Mutating a nanobody against a zinc ribbon protein

The target was a zinc ribbon domain-containing protein from Chloroflexota.

Target sequence: MVKVRCFKCGNAFQLTEQYIANELAAQGIDGKPSHYVAECPQCRQANKVSLKRVRLPEPESAEGQEGQEA

Starting nanobody, numbered sequentially rather than by an antibody scheme: QVKLEESGGGSVQTGGSLRLTCAASGRTSSDDIAGWFRQAPGKEREFVSGIDWETGSAGYADSVKGRFTISRDNAKNTVDLQMNSLKPEDTAIYYCAASEFTLYDDDDNDEIYWGQGTQVTVSS

Computed backbone of the complex, before any changes:
Amino acid sequence: MVKVRCFKCGNAFQLTEQYIANELAAQGIDGKPSHYVAECPQCRQANKVSLKRVRLPEPESAEGQEGQEA
Amino acid sequence: QVKLEESGGGSVQTGGSLRLTCAASGRTSSDDIAGWFRQAPGKEREFVSGIDWETGSAGYADSVKGRFTISRDNAKNTVDLQMNSLKPEDTAIYYCAASEFTLYDDDDNDEIYWGQGTQVTVSS
């Protein structure tokens, strides 16, 4: 789980590593960038989140769809 | 590394005003987030206000909206908290915080730099 506190409204929320991996793949981003931009679910403020200590799984939407993957 | 030093705390009567200043030496990026937290005796530390250094975008906890104003001065590397209409409930140690990323304040987040804290006391 990646933990975030919105700097604007103070709302604390969490993102899964799988969610982040899937979103990066949908944006066409290969590999792991240094940070991810998360929208606060309460006030919609964009918050920068470090990925330095985050290990991302394989994206489900980009790589899990072929019949040879089990 | 970023070092934070708070000043401006003190004692004031209900309805009074104080201005806190956080000097942020060693800051290397204008994309950093700064903010203020507070902790009253026997309570958990709580978010008060935050600001983006580059854009100036700022926000507040509901309990202080309309009474507190956060601002930054990029030339001086300071973040100020103007506190007006103070109430006894505002009595706490106020901490400046800064991070390149999020201000998620748990024990495992070593990406937040904290000041030493400054006492604010509001009497009836």
């Amino acid at each position: 789980m990646v933990k975030v506190r919105c700097f604007k409204c103070g709302n604390a929320f969490q993102l899964t590593e799988q969610y982040i991996a899937n979103e990066l793949a949908a944006q066409g981003i290969d590999g792991k960038p240094s940070h991810y931009v998360a929208e606060c679910p309460q006030c919609r403020q964009a918050n920068k989140v470090s990925l330095k200590r985050v290990r991302l799984p394989e994206p489900e939407s980009a790589e899990g769809q072929e019949g040879q993957e089990a | 590394q970023v070092k934070l030093e708070e000043s401006g705390g003190g004692s004031v009567q209900t309805g009074g005003s104080l201005r806190l200043t956080c000097a942020a030496s060693g800051r290397t990026s204008s994309d950093d987030i700064a903010g203020w937290f507070r902790q009253a005796p026997g309570k958990e530390r709580e978010f008060v206000s935050g600001i983006d250094w580059e854009t100036g975008s700022a926000g507040y906890a509901d309990s202080v909206k309309g009474r507190f104003t956060i601002s930054r001065d990029n030339a001086k590397n300071t973040v100020d908290l103007q506190m007006n209409s103070l109430k006894p409930e505002d009595t706490a140690i106020y901490y400046c915080a800064a991070s390149e990323f999020t201000l998620y304040d748990d024990d495992d987040n070593d990406e937040i730099y904290w000041g030493q804290g400054t006492q604010v006391t509001v009497s009836s």

All structures and binding outcomes here were predicted by computer, not measured.

The first design, T102K in CDR3, gave a large predicted loss. The binder's Thr102 had packed against target Val4 and hydrogen-bonded to the backbone of target Arg5, but with lysine the complex could not be placed reliably. A long, positively charged side chain probably fit poorly so close to the target's strand. The starting nanobody remained the current lead.

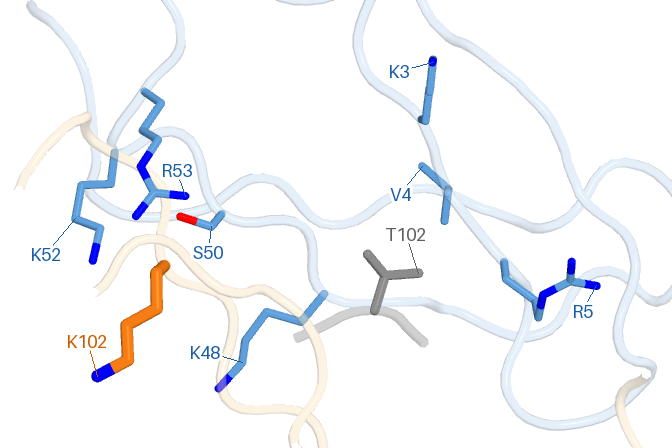
T102K laid onto the earlier pose near target Val4, Arg5 and Lys48, with the old side chain gray, the new one orange and target residues blue. Only one of the repeated predictions is pictured each time, with dashes for its possible hydrogen bonds; some don't hold up in repeat predictions, and the text doesn't count them.

F101Y+D105V, both in CDR3, was predicted to weaken binding. The binder's Phe101 had rested on target His35, Lys48, Val49 and Ser50, while its Asp105 formed a salt bridge with target Arg5. The double mutant had no dependable pose, and this design alone could not separate the two mutations.

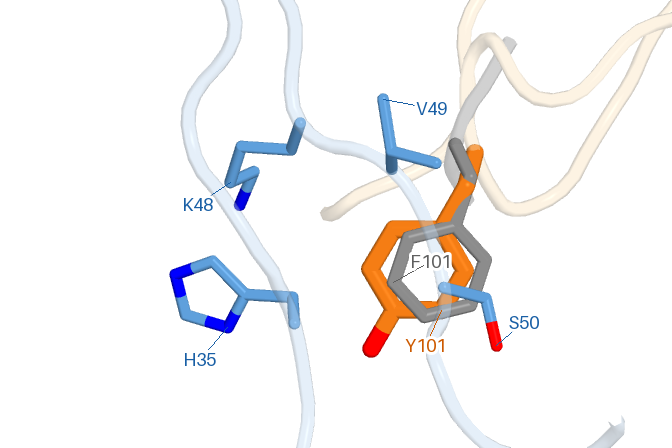
F101Y beside target His35, Lys48, Val49 and Ser50.

Pairing a CDR2 mutation with one in CDR3, G50R+E100Q was strongly disfavored by the calculation. The binder's Gly50 had only grazed target Phe7, and its Glu100 had only grazed target Lys48. No trustworthy complex emerged. Added bulk at 50, lost negative charge at 100, or both could have been responsible.

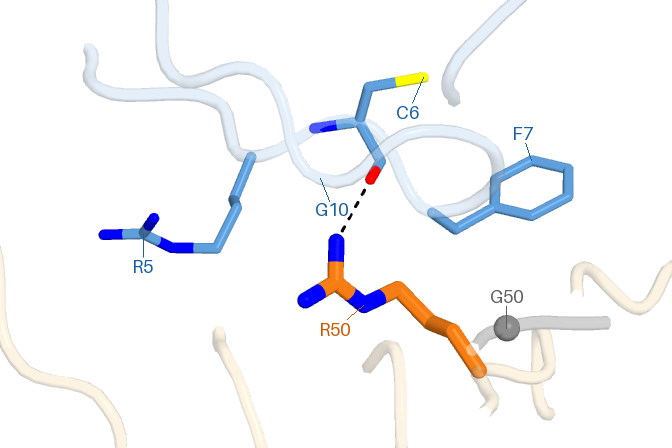
G50R near target Arg5, Cys6, Phe7 and Gly10.

With D52E in CDR2, predicted affinity fell. Glutamate packed on target Phe7 as aspartate had, and the binder's Glu100 even gained a salt bridge to target Lys48. The contacts did not explain the loss, though the longer side chain may have been harder to accommodate beside the ring.

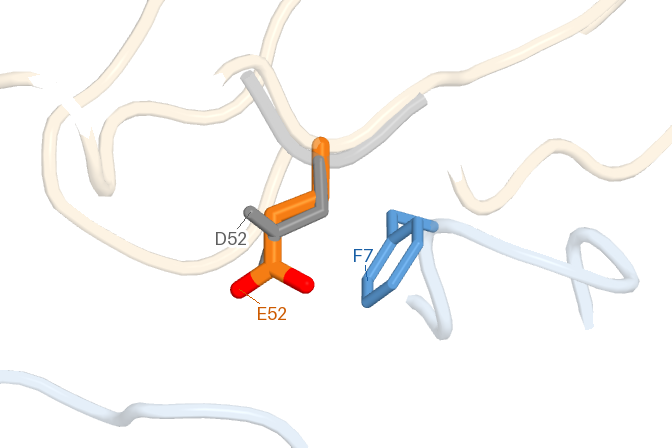
D52E next to target Phe7.

F101Y on its own left predicted binding about the same, and the lead was kept. Tyrosine preserved the aromatic ring and the packing on target His35, Lys48, Val49 and Ser50, so its hydroxyl appeared to be tolerated without adding anything. That made D105V the likelier source of the earlier double mutant's loss.

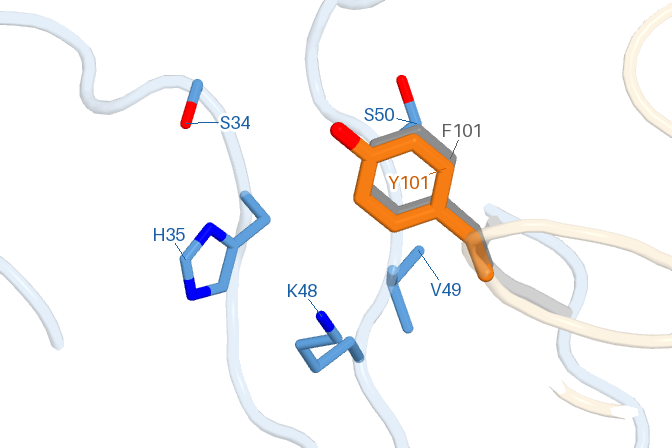
F101Y among target Ser34, His35, Lys48, Val49 and Ser50.

At the same CDR3 position, F101L had a strongly negative predicted effect. The ring's packing against the target's His35 and Lys48 to Ser50 gave way to an uncertain pose. Leucine is hydrophobic but smaller and branched, which suggested that this patch needed a broad, flat ring.

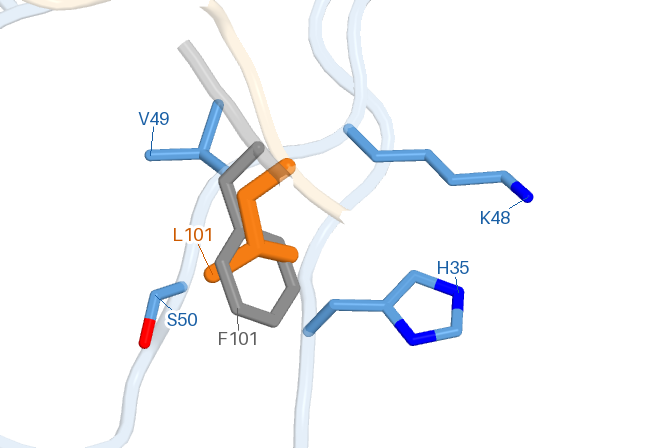
F101L with target His35, Lys48, Val49 and Ser50.

D52S+L103F, in CDR2 and CDR3 respectively, produced a predicted gain. The binder's Ser52 still packed on target Phe7. Leu103 had hardly reached target Arg5, whereas Phe103 made a backbone-to-backbone hydrogen bond with it and packed on Phe7. In CDR2, Ser57 gained hydrogen bonds to target Lys8 and Gln45, and Gly59 a backbone bond to Lys8. The binder's Phe101 lost target Val49, and its Tyr104 lost target Lys3 and Arg5. Both loops seemed to have resettled around Phe7, and the pair was carried forward as the current lead.

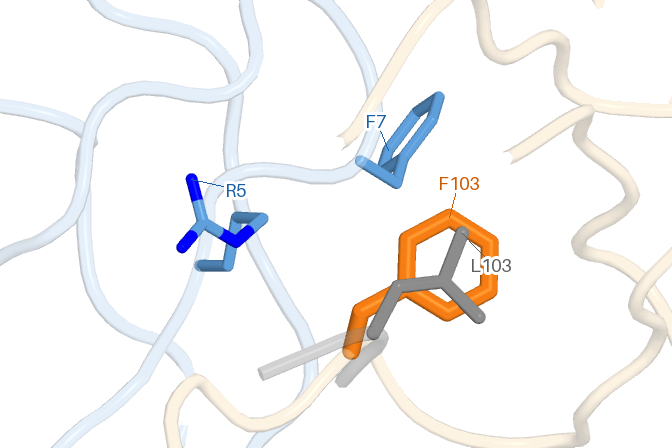
L103F alongside target Arg5 and Phe7.

Reverting one of those mutations with F103L was predicted to weaken binding. Leucine touched target Phe7 but lacked the backbone bond to target Arg5. The binder's Thr102 also lost hydrogen bonds to the target's Phe7 backbone and Asn47, and framework Phe47 lost its packing on target Lys8, although the older contacts of Phe101 and Tyr104 returned. The ring at 103 therefore contributed, perhaps by holding CDR3 in register with the target's strand.

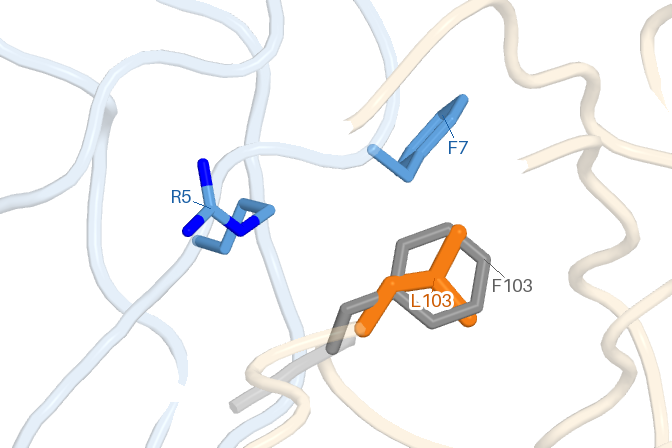
F103L alongside target Arg5 and Phe7.

Predicted affinity fell steeply with G50D in CDR2. The binder's glycine had lain in faint contact with target Phe7 and Lys8, and the aspartate variant could not be docked with confidence. Despite the nearby positive charge, there was probably too little room for a carboxylate.

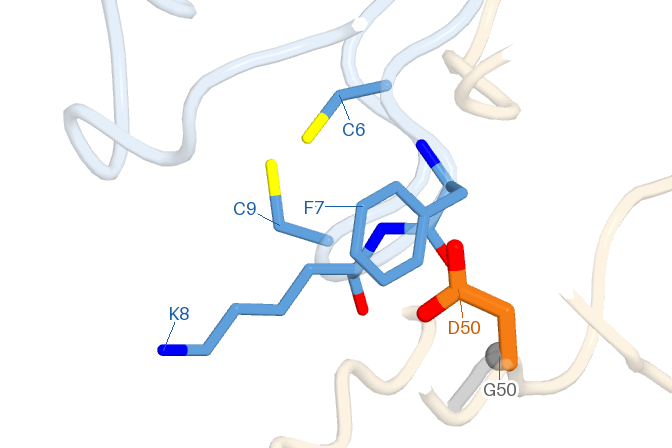
G50D laid onto the earlier pose near target Cys6, Phe7, Lys8 and Cys9.

S52M+F103K, spanning CDR2 and CDR3, brought a large predicted loss. Both original binder residues had packed on target Phe7, and Phe103 had also bonded to the backbone of target Arg5. The new pose was unreliable. Methionine may have crowded Phe7, or lysine may have been a poor substitute for a ring near Arg5, but their effects could not be separated.

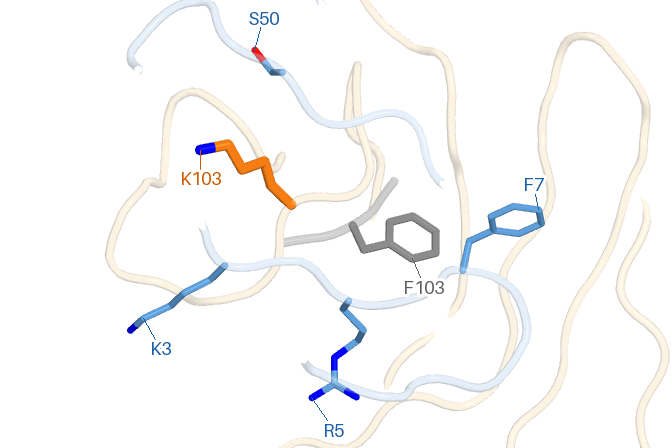
F103K near target Lys3, Arg5, Phe7 and Ser50.

For D105A in CDR3, the predicted effect was positive. The binder gave up its salt bridge from this position to target Arg5, while Ala105 packed on target Lys3 and formed a backbone-to-backbone hydrogen bond with it. The binder's Phe103 now packed on Arg5 and its Thr102 on target Lys48, although contacts with target Val4 and the bond from Ser57 to target Lys8 were lost. Alanine may have let the loop lie closer along the target's strand, which the bulkier, branched valine tried earlier might not allow. This became the current lead.

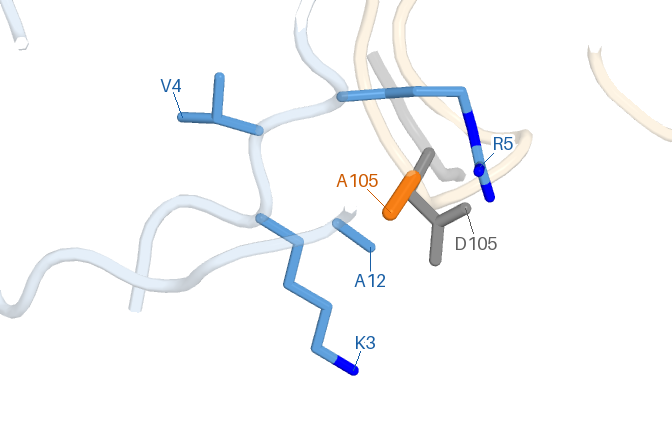
D105A with target Lys3, Val4, Arg5 and Ala12.

I51Y in CDR2 was disfavored by the calculation. Both isoleucine and tyrosine made only marginal contact with target Phe7, so the interface offered no explanation. This position usually faces into a nanobody's own core, where the larger ring may have disturbed the support for the loop.

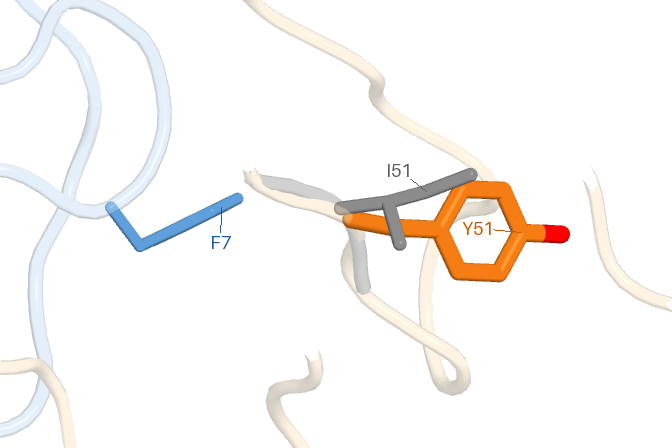
I51Y near target Phe7.

Back in CDR3, F101I was predicted to weaken binding greatly. Isoleucine kept the packing on target Lys48 and Ser50 but no longer reached target His35. The binder also lost the packing of Phe47 on target Arg5 and of Thr102 on Lys48, along with Ala105's backbone bond to target Lys3. As with leucine, an aliphatic side chain seemed unable to anchor the loop as a ring did.

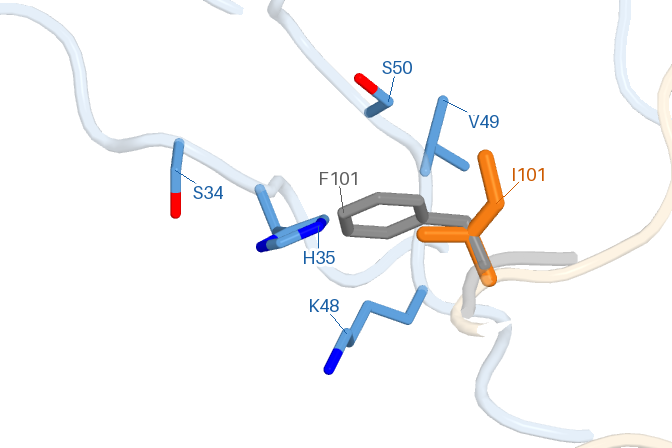
F101I among target Ser34, His35, Lys48, Val49 and Ser50.

Predicted affinity rose with I33V in CDR1. Valine, one carbon smaller, still packed on target Phe7. The binder's Glu100 gained a salt bridge to target Lys52 and its Phe101 reached target Ser34, while its Phe47 lost contact with target Arg5. Trimming the side chain may have allowed a closer seating around Phe7. The mutation was kept in the current lead.

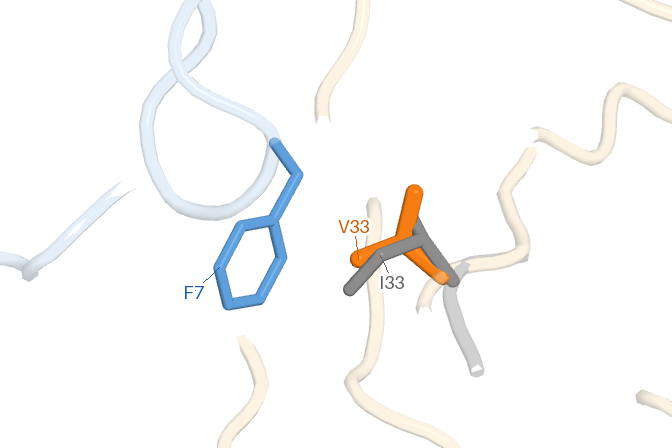
I33V next to target Phe7.

G59L in CDR2 had a strongly negative predicted effect. The binder's glycine had just brushed target Lys8, and leucine left the binding pose unresolved. That light contact probably marked a close backbone approach with no space for a bulky side chain.

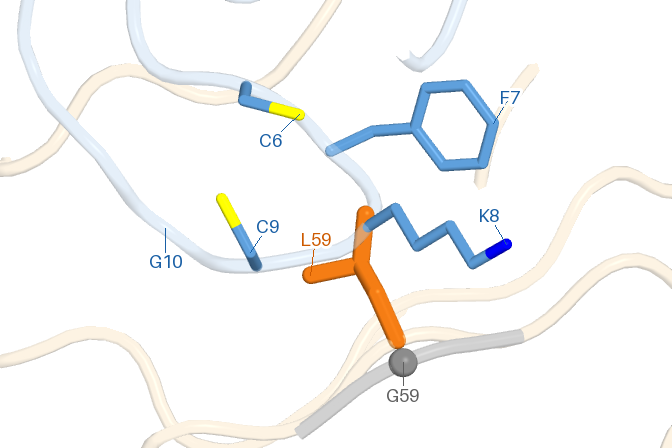
G59L laid onto the earlier pose near target Phe7, Lys8, Cys9 and Gly10.

Another CDR2 mutation, I51D, gave a predicted loss. The position stayed at the fringe of target Phe7. The binder's Ser57 began packing on Phe7 but lost its hydrogen bond to target Gln45, and its Phe101 lost target Ser34. Taken with the tyrosine result, this suggested an indirect role for Ile51 in shaping CDR2.

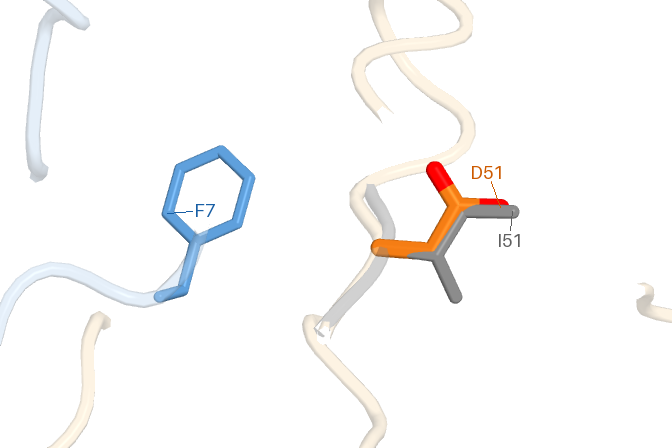
I51D near target Phe7.

G50R, this time alone, made predicted affinity fall sharply. Where the binder's glycine had skimmed target Phe7, arginine yielded no credible complex. The loss did not require E100Q, and since opposite charges had both fared badly here, crowding was the likelier cause.

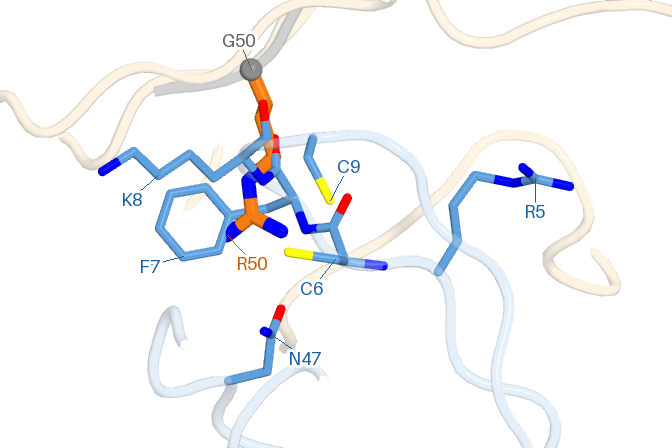
G50R laid onto the earlier pose near target Arg5, Phe7, Lys8 and Asn47.

The CDR3 mutation T102V was strongly disfavored by the calculation. In the current lead, Thr102 hydrogen-bonded to the backbones of target Arg5 and Phe7 and to target Asn47, paired its backbone with that of target Lys48, and packed along Asn47 to Val49. Valine packed on target Val4, Arg5 and Val49 but made none of those bonds, and the binder's Phe101 lost target Ser34. Since valine has nearly the same shape as threonine, the missing hydroxyl was the probable cause.

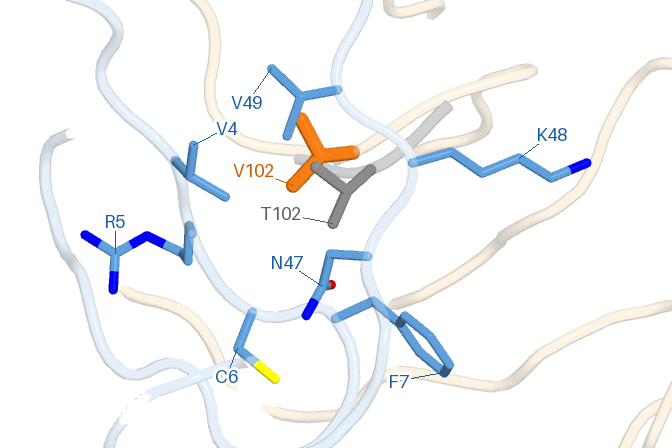
T102V among target Val4, Arg5, Phe7, Asn47, Lys48 and Val49.

S52W in CDR2 led to a large predicted loss. The binder's serine had packed on target Phe7, but no convincing pose was found with tryptophan. The indole was probably too big, consistent with the losses seen in the designs carrying glutamate or methionine here.

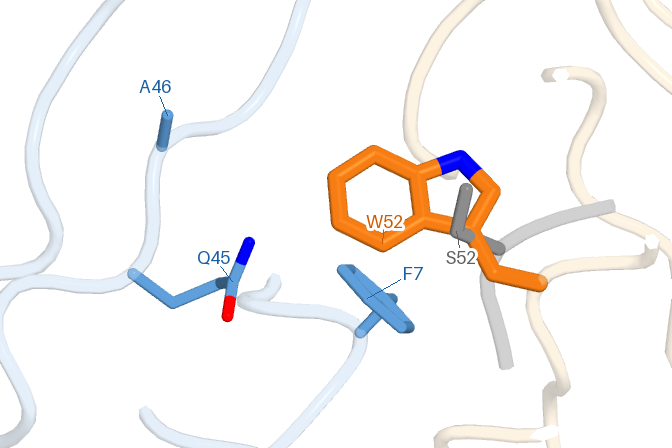
S52W near target Phe7, Gln45 and Ala46.

The best design overall carried I33V+D52S+L103F+D105A. Its predicted binding was far better than that of the starting nanobody, and its interface was modelled with confidence.

Final sequence: QVKLEESGGGSVQTGGSLRLTCAASGRTSSDDVAGWFRQAPGKEREFVSGISWETGSAGYADSVKGRFTISRDNAKNTVDLQMNSLKPEDTAIYYCAASEFTFYADDDNDEIYWGQGTQVTVSS

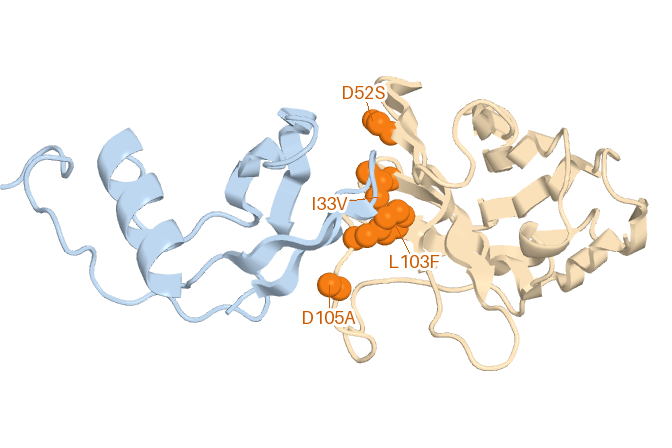
The final complex, with the target pale blue, the binder pale orange and the side chains that differ from the start as orange spheres.

Against this target, the predictions favored a CDR3 fitted closely to the strands bearing target Lys3 to Arg5 and Asn47 to Ser50. The binder did best with an aromatic ring at 101 against target His35 and Lys48, threonine at 102 to hydrogen-bond with both segments, and phenylalanine at 103 against target Arg5 and Phe7. At 105, a small alanine with a backbone bond to target Lys3 was preferred to a salt bridge.

The other focus was the target's loop from Phe7 to Cys9, held by the binder's Val33, Phe47 and Ser52 and by a backbone bond from Tyr60. Here the predictions favored compact residues at 33 and 52, glycine at 50 and 59, and isoleucine at 51. The binder's Asp32, Glu100 and Asp110 formed modelled salt bridges with target Lys48, Lys52 and Arg53, respectively, though none was tested in isolation. The changes to avoid, by these calculations, were added bulk at 50, 52 or 59, an aliphatic residue in place of the ring at 101 or 103, and loss of the hydroxyl at 102.